The target is an ArnR1-like winged helix-turn-helix domain-containing protein from a Candidatus Bathyarchaeota archaeon.

Target sequence: MRRSKLETYEAILSVLAKRPLTVDSIAYRTNTDCTVLRQYLESLARNGLVKEMSSGKKKLYLITERGTAVFRTLSFQRYLDKIAKTLKASNNDLETAPTPTIMNDNESKNKNED

Starting antibody Fv, with its heavy chain (HC) and light chain (LC) each numbered sequentially: VH: QVQLQESGPGLVKPSETLSLTCTVSGFSNPYIFWHWVRQAPGKGLEWLGVINRTEWTSYNTPFTSRLTISVDTSKNQFSLKLSSVTAADTAVYYCARFNNSGNSHWGQGTLVTVSS VL: EIVLTQSPDFQSVTPKEKVTITCRASQSVINHLHWYQQKPDQSPKLLIKHASTLESGIPSRFSGSGSGTDFTLTINSLEAEDAATYYCQQDLKTETTFGQGTKLEIK

This is the structural model for those sequences.
Amino acid sequence: MRRSKLETYEAILSVLAKRPLTVDSIAYRTNTDCTVLRQYLESLARNGLVKEMSSGKKKLYLITERGTAVFRTLSFQRYLDKIAKTLKASNNDLETAPTPTIMNDNESKNKNED
Amino acid sequence: QVQLQESGPGLVKPSETLSLTCTVSGFSNPYIFWHWVRQAPGKGLEWLGVINRTEWTSYNTPFTSRLTISVDTSKNQFSLKLSSVTAADTAVYYCARFNNSGNSHWGQGTLVTVSS
Amino acid sequence: EIVLTQSPDFQSVTPKEKVTITCRASQSVINHLHWYQQKPDQSPKLLIKHASTLESGIPSRFSGSGSGTDFTLTINSLEAEDAATYYCQQDLKTETTFGQGTKLEIK
């Protein structure tokens, strides 16, 4: 299943929110082709959401303060989407059951995929 | 209200190590990068290096063998050590912060003279 | 490394005239180009951020333009207090760089 561009941006920002990473490490952690990933990273850098930084001979990408804010916004939207799906499922089940007690976090349903 | 203040000796002998400390207000944000910039008398601004709260560093290429930047989060300080100094290292040394919103804050600068 | 080249290095200007200073980057910095003013014995002071956004408290006679590799700082109607050295800075990369500076003097 193909991920949307927005879901791919969120995935990249998510792994960079934890620590700076090389392109190869980002590609591995996000399951994204390196050629495609470089295009996403260029766009993120252009918009001030990530920066490049040298560490010895390695090039690292790191999330910026603005990038963290965007990531948090995307994560909040994903959370609202899960709530909306839970309310839709709850609405379908209102005739038989009370308010849902657990929100089901199914990442494969919420993401664009390659 | 970000404030930066350089401190350290104003005179250093050749071949010794120049050591400066920058005390900052509001050091708690891990996404902010803290820089050292210097300016030799009558010359332009020269970027030296950068550190963040988690000790990710990068140095300007000519300084990679002589320069160490470190942080002490408990004291809200970051520091510069430049080894094997010569008269060419005589300059005003600034600490500064730059962020992606385009905001910048500079210390007042401290002159370090390298002389016998 | 992104190299910033300013022009001119020095300019002597009559008050009330328009002054233009250019900054050329060796590769695109998009709009991550900032302008500073530095007076003798003072720290650099931010004038223009992101190529064209005037910093709070800076007189409107200062303006900036450009994107990519070519940027311009303009002072419309120079005042005596504007005698200073002006620097451009890129921070598209964490490894920030500065132009060599442009010194303005009043005739």

Every structure and outcome here is a computational prediction, judged at the binding interface rather than measured.

## HC 56: leucine

We begin with W to L at HC position 56, where the CDR-H2 tryptophan rests against the target's P20, M53 and L60. Which is predicted to bind more tightly, the variant or the starting design?

The variant, by a wide margin, and it becomes the best design so far. The leucine meets target M53 and L62, HC F33 also reaches M53, and HC Y31 gains a hydrogen bond to target T68. A smaller hydrophobic side chain probably lets its neighbours settle closer.

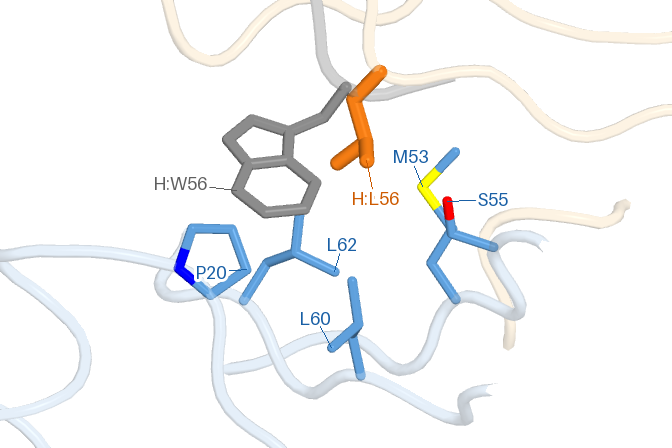
W to L at HC position 56, with the old side chain gray, the new one orange, and target P20, M53, S55, L60 and L62 blue. Only one of the repeated predictions is pictured each time, with dashes for its possible hydrogen bonds; the discussion ignores those that don't recur across predictions.

## LC 95: glutamine

In CDR-L3, LC E95 touches target M53 and S54 and hydrogen-bonds to the S54 backbone. Does E to Q at position 95 predict a stronger binder, a weaker one, or no change?

No real change is predicted, so glutamate stays. Glutamine keeps the backbone bond and adds one to the S54 side chain, while LC T94 loses a bond to target E52. The negative charge appears dispensable.

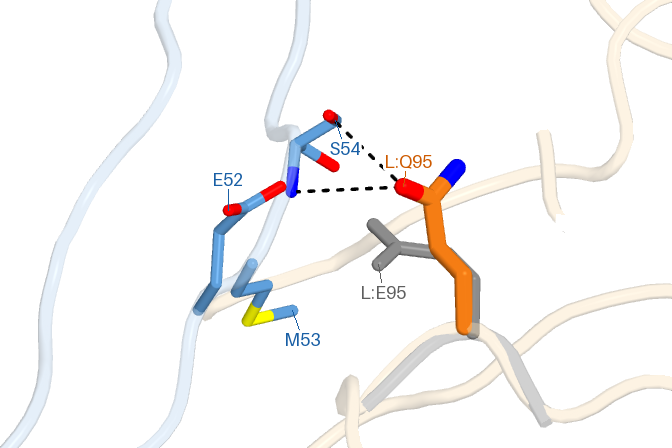
E to Q at LC position 95, beside target E52, M53 and S54.

## HC 29: arginine

HC N29, in CDR-H1, hydrogen-bonds to E65 on a target helix. Is predicted binding lost with N to R at position 29?

Yes, it declines in the model. Despite its opposite charge, arginine makes no lasting contact with E65 or any other target residue. The antibody shifts, and HC Y31 loses target T64 and T68. Arginine may simply be too long here.

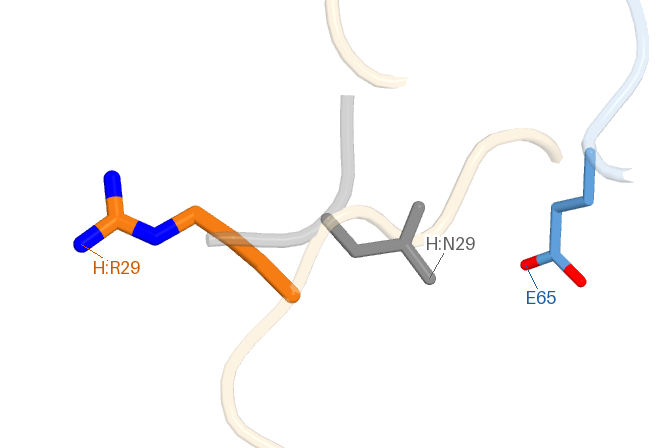
N to R at HC position 29, with target E65.

## LC 94 and 95: aspartate and tyrosine

This variant combines T to D at LC position 94 with E to Y at LC position 95. The original residues touch target M53 and bond to the backbone of E52 and S54, respectively. What should we expect this to do to binding?

Probably weaken it greatly. The model cannot place the antibody reliably, so the new contacts are unknown. Aspartate might repel target E52, or tyrosine might crowd the strand, but neither effect is isolated.

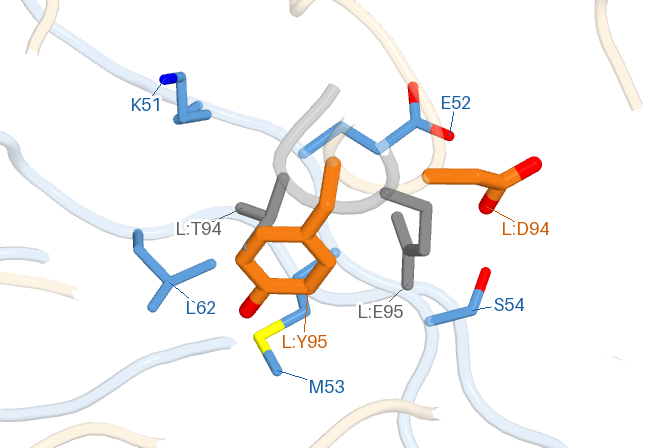
T to D at LC position 94 and E to Y at 95, laid onto the earlier design's pose, with target K51, E52, M53, S54 and L62.

## LC 95: proline

E to P at LC position 95 replaces the glutamate lying along target M53 and S54. Is this variant predicted to bind more tightly than the best design so far?

No, far less tightly. Proline holds no stable contact, the antibody moves, and LC T94 trades a bond to the target's E52 backbone for one to S54. LC H32 also loses its bond to target R46. Proline's rigid ring likely distorts the loop.

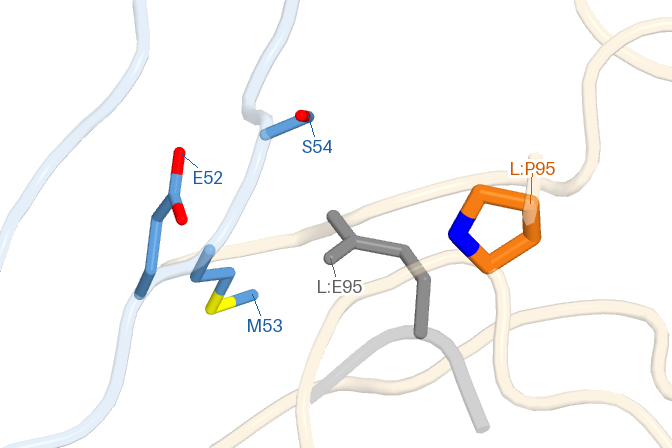
E to P at LC position 95, near target E52, M53 and S54.

## LC 95: arginine

E to R at LC position 95 reverses the charge beside target M53 and S54. What's the call: keep, cut or indifferent?

Cut, because predicted binding worsens. Arginine finds no steady partner, the pose changes, and HC Y31 no longer rests against target T68. Since neutral glutamine is tolerated, the added length or positive charge is the likelier problem.

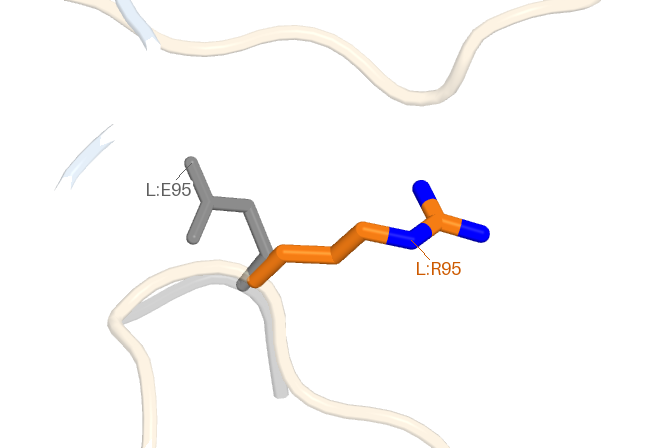
E to R at LC position 95, with the old binder laid onto the new pose and no target residue close enough to draw.

## HC 57: valine

HC T57, in CDR-H2, only grazes target M53, S54 and S55. With T to V at position 57, which should bind more tightly, the variant or the best design so far?

Neither, as they look equivalent in the prediction, and threonine stays. Valine just brushes M53 and S54, suggesting that the hydroxyl does little at this fringe of the interface.

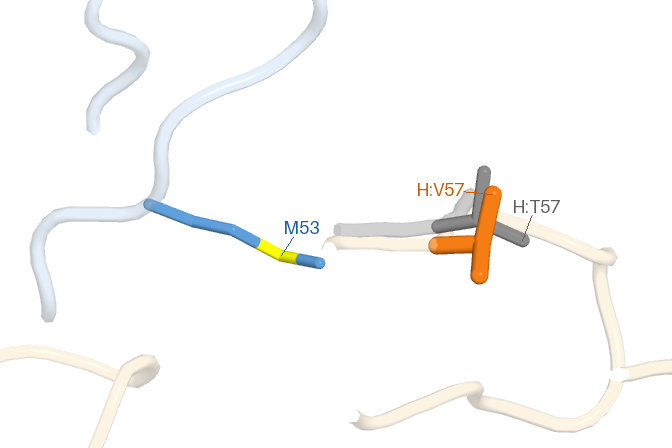
T to V at HC position 57, with target M53.

## HC 31 and LC 93: lysine and tryptophan

Here Y to K at HC position 31 accompanies K to W at LC position 93. The tyrosine lies against target T64, E65 and T68, hydrogen-bonding to T68, while the original lysine forms a salt bridge with target E52. Is the forecast stronger, weaker or unchanged?

The forecast is much weaker binding, with no dependable pose. Losing an aromatic contact and a salt bridge together could explain it, though we cannot divide the blame.

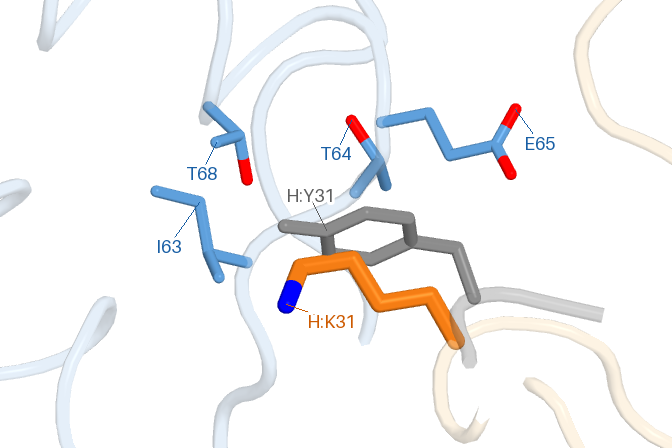
Y to K at HC position 31, with target I63, T64, E65 and T68.

## HC 100 and LC 94: serine and alanine

This variant pairs N to S at HC position 100 with T to A at LC position 94. The CDR-H3 asparagine bonds to target G48 and K51 and touches T64, while the threonine holds target E52 and M53. Does predicted binding suffer?

No, it's preserved, though neither substitution is adopted. Serine retains only T64. Alanine touches K51 and M53 and keeps the backbone-to-backbone bond with E52, which may matter more than threonine's hydroxyl.

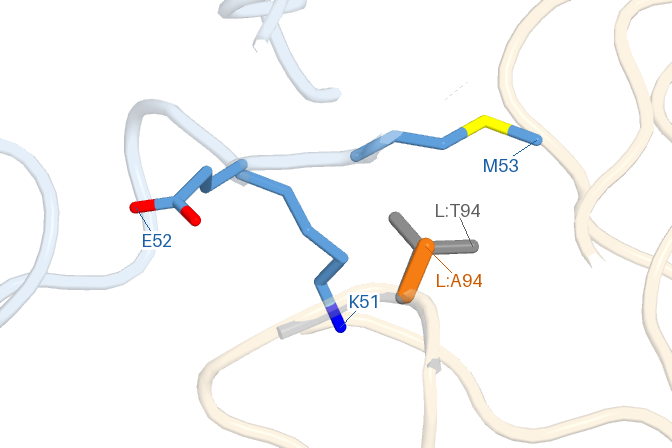
T to A at LC position 94, with target K51, E52 and M53.

## LC 94: serine

T to S at LC position 94 removes a methyl group from the residue contacting target E52 and M53. What effect on binding would you expect, if any?

The model expects it to weaken. Serine keeps the backbone pairing and the M53 contact but drops the additional bond to E52, and HC Y31 loses contacts around target T64, E65 and T68. Alanine lacks that additional bond too, so local contacts don't fully explain the decline.

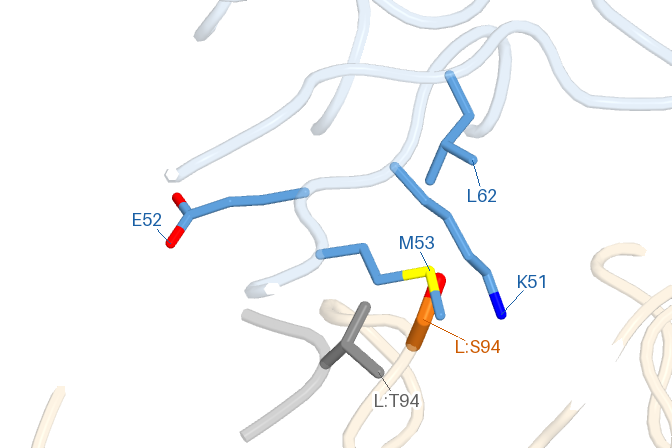
T to S at LC position 94, among target K51, E52, M53 and L62.

## LC 95: glycine

E to G at LC position 95 removes the side chain next to target M53 and S54 altogether. Does the modelled variant bind more tightly than the best design so far?

No, about as tightly, so glutamate remains. Glycine has no persistent target contact, and LC H32 loses its bond to target R46. Apparently the contacts at 95 are optional, and proline and arginine hurt through what they introduce.

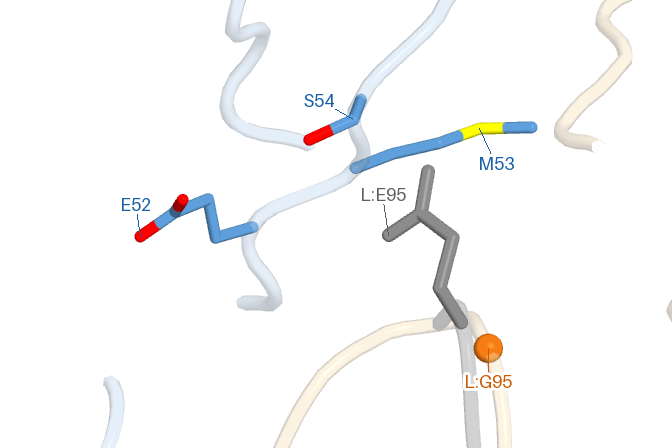
E to G at LC position 95, alongside target E52, M53 and S54.

## LC 32: glutamate

LC H32, in CDR-L1, hydrogen-bonds to the backbone of A45 and R46 in a target helix. Is H to E at position 32 one to keep, cut or shrug at?

Cut, since computed binding falls sharply. Glutamate fails to engage the target, and the antibody repositions. Histidine can donate a hydrogen bond to backbone carbonyls, whereas a charged glutamate cannot and is probably repelled by them.

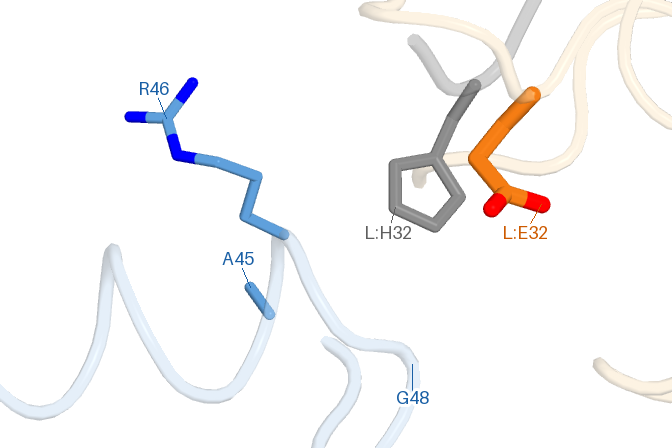
H to E at LC position 32, with target A45, R46 and G48.

## HC 58: tyrosine

HC S58, in CDR-H2, sits against target M53 and bonds to the S54 backbone. Compare S to Y at position 58 with the best design so far: which has the tighter predicted binding?

The best design so far does. Tyrosine leans on S54 but gives up both the hydrogen bond and M53. The ring is likely too large for the space serine occupies.

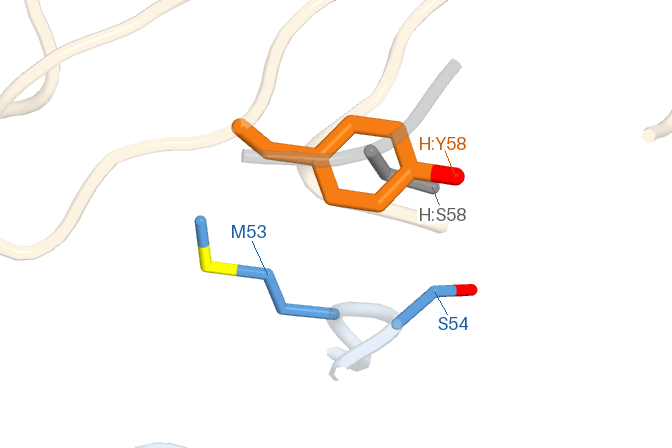
S to Y at HC position 58, with target M53 and S54.

## HC 58: methionine

S to M at HC position 58 puts a flexible hydrophobic chain where serine meets target M53 and S54. Where does the prediction land: stronger, weaker or no change?

Much weaker. Methionine touches both residues but lacks serine's backbone bond, and a new bond from LC E95 to S54 does not compensate. Bulk again seems unwelcome, although the contacts don't explain why methionine costs more than tyrosine.

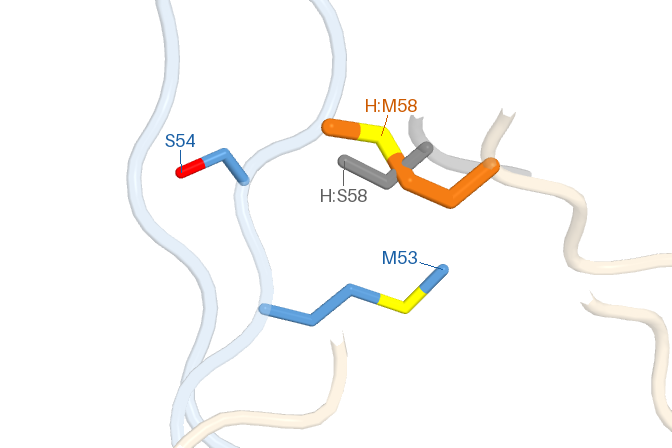
S to M at HC position 58, beside target M53 and S54.

## LC 92 and 94: tryptophan and asparagine

L to W at LC position 92 comes with T to N at LC position 94. The leucine skims target A45, K51 and E52, while the threonine pairs with the E52 backbone and touches M53. Is binding lost in the model?

Yes, predicted binding drops steeply. Tryptophan reaches target A45 and R46, but the pose shifts and asparagine only grazes K51 and E52. The broken backbone pairing is a plausible cause, and either substitution could be responsible.

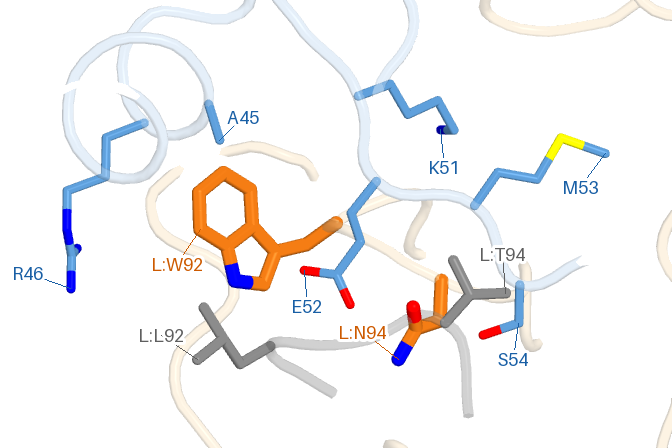
L to W at LC position 92 and T to N at 94, with target A45, R46 and K51 through S54.

## HC 52 and LC 30: two tyrosines

This variant makes N to Y at HC position 52 and I to Y at LC position 30. The CDR-H2 asparagine has no regular target partner, and the CDR-L1 isoleucine rests on target R46. What is the pair expected to do to binding?

Probably strengthen it, and both substitutions join HC L56 in the best design so far. HC Y52 lies against target P20 and L62 and bonds to the I63 backbone. LC Y30 keeps R46 and adds a hydrogen bond to target E42.

As the pose adjusts, HC F33 gains target K51 and T64, while HC Y31 lets go of T64, E65 and its T68 bond. Each tyrosine offers a ring for packing and a hydroxyl for bonding, which likely helps, but neither can take the credit alone.

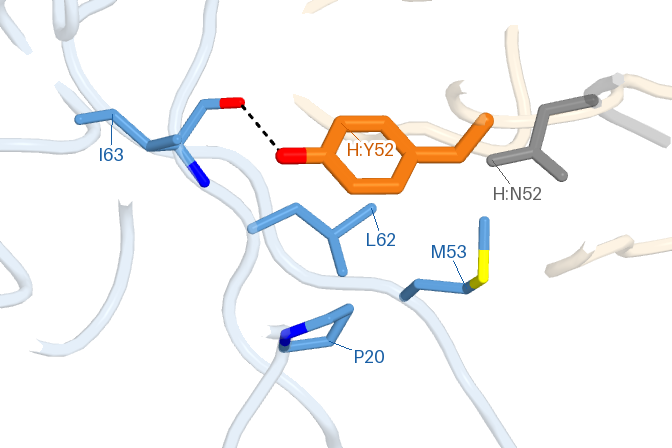
N to Y at HC position 52, with target P20, M53, L62 and I63.

## HC 100: serine

In this updated design, HC N100 touches target G48 and T64 and hydrogen-bonds to T64. Does N to S at position 100 give tighter predicted binding?

No, it is about equally tight, so asparagine stays. Serine still touches T64 and bonds to the target's R66 backbone instead. This region seems to offer small polar side chains alternative partners.

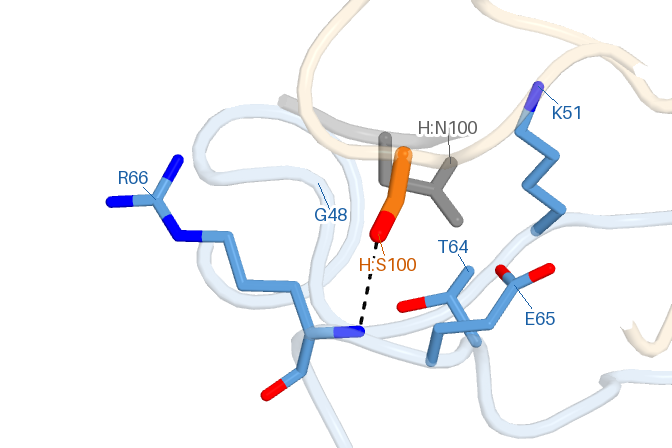
N to S at HC position 100, with target G48, K51, T64, E65 and R66.

## HC 58 and 100: alanine and serine

Now S to A at HC position 58, where serine touches target M53, joins N to S at HC position 100, where asparagine meets target G48 and T64. Keep, cut or indifferent?

Indifferent: predicted binding is flat, and neither is carried forward. Alanine retains M53, while the new serine touches G48 and T64 and bonds to the G48 backbone. Given the tyrosine and methionine results, small size seems more important at 58 than a hydroxyl.

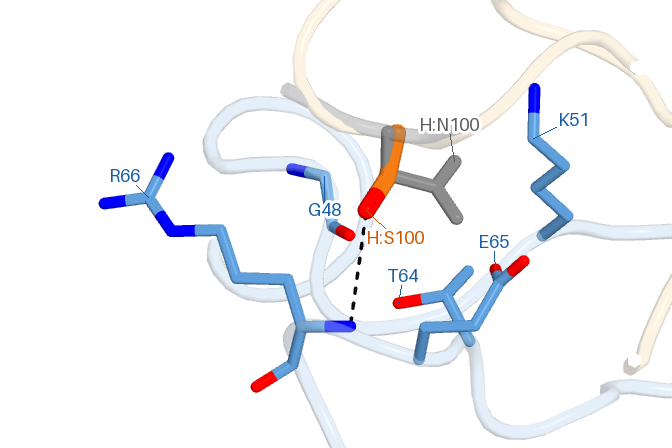
N to S at HC position 100, among target G48, K51, T64, E65 and R66.

## What this target wants

The best design overall carries W to L at HC position 56, N to Y at HC position 52 and I to Y at LC position 30. It has a confidently modelled interface and is predicted to bind far better than the start.

Final sequence: VH: QVQLQESGPGLVKPSETLSLTCTVSGFSNPYIFWHWVRQAPGKGLEWLGVIYRTELTSYNTPFTSRLTISVDTSKNQFSLKLSSVTAADTAVYYCARFNNSGNSHWGQGTLVTVSS VL: EIVLTQSPDFQSVTPKEKVTITCRASQSVYNHLHWYQQKPDQSPKLLIKHASTLESGIPSRFSGSGSGTDFTLTINSLEAEDAATYYCQQDLKTETTFGQGTKLEIK

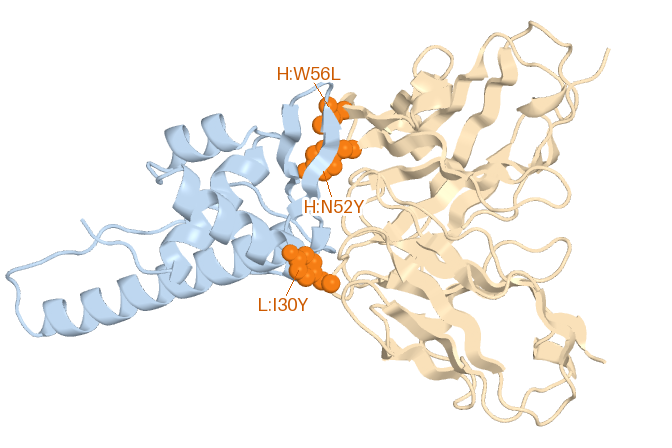
The whole final complex, with the target pale blue, the binder pale orange, and side chains that differ from the start as orange spheres.

The predictions favor covering the target's hydrophobic patch of P20, M53, L60 and L62 with HC F33, Y52 and L56. Leucine in place of tryptophan at HC 56 is the clearest single gain, while the tyrosines at HC 52 and LC 30 are supported only as a pair.

Along the target strand from K51 to S54, they favor preserving the backbone pairing between LC 94 and target E52. Threonine suits that position, and alanine is tolerated in a paired variant. In the final model, LC D91 and K93 add salt bridges to target K51 and E52. At the nearby helix, LC 32 appears to need a hydrogen bond donor such as histidine.

The models also prefer a small residue at HC 58, and accept asparagine or serine at HC 100, threonine or valine at HC 57, and glutamate, glutamine or glycine at LC 95. They argue against bulk at HC 58, arginine at HC 29, glutamate at LC 32, serine at LC 94, and proline or arginine at LC 95.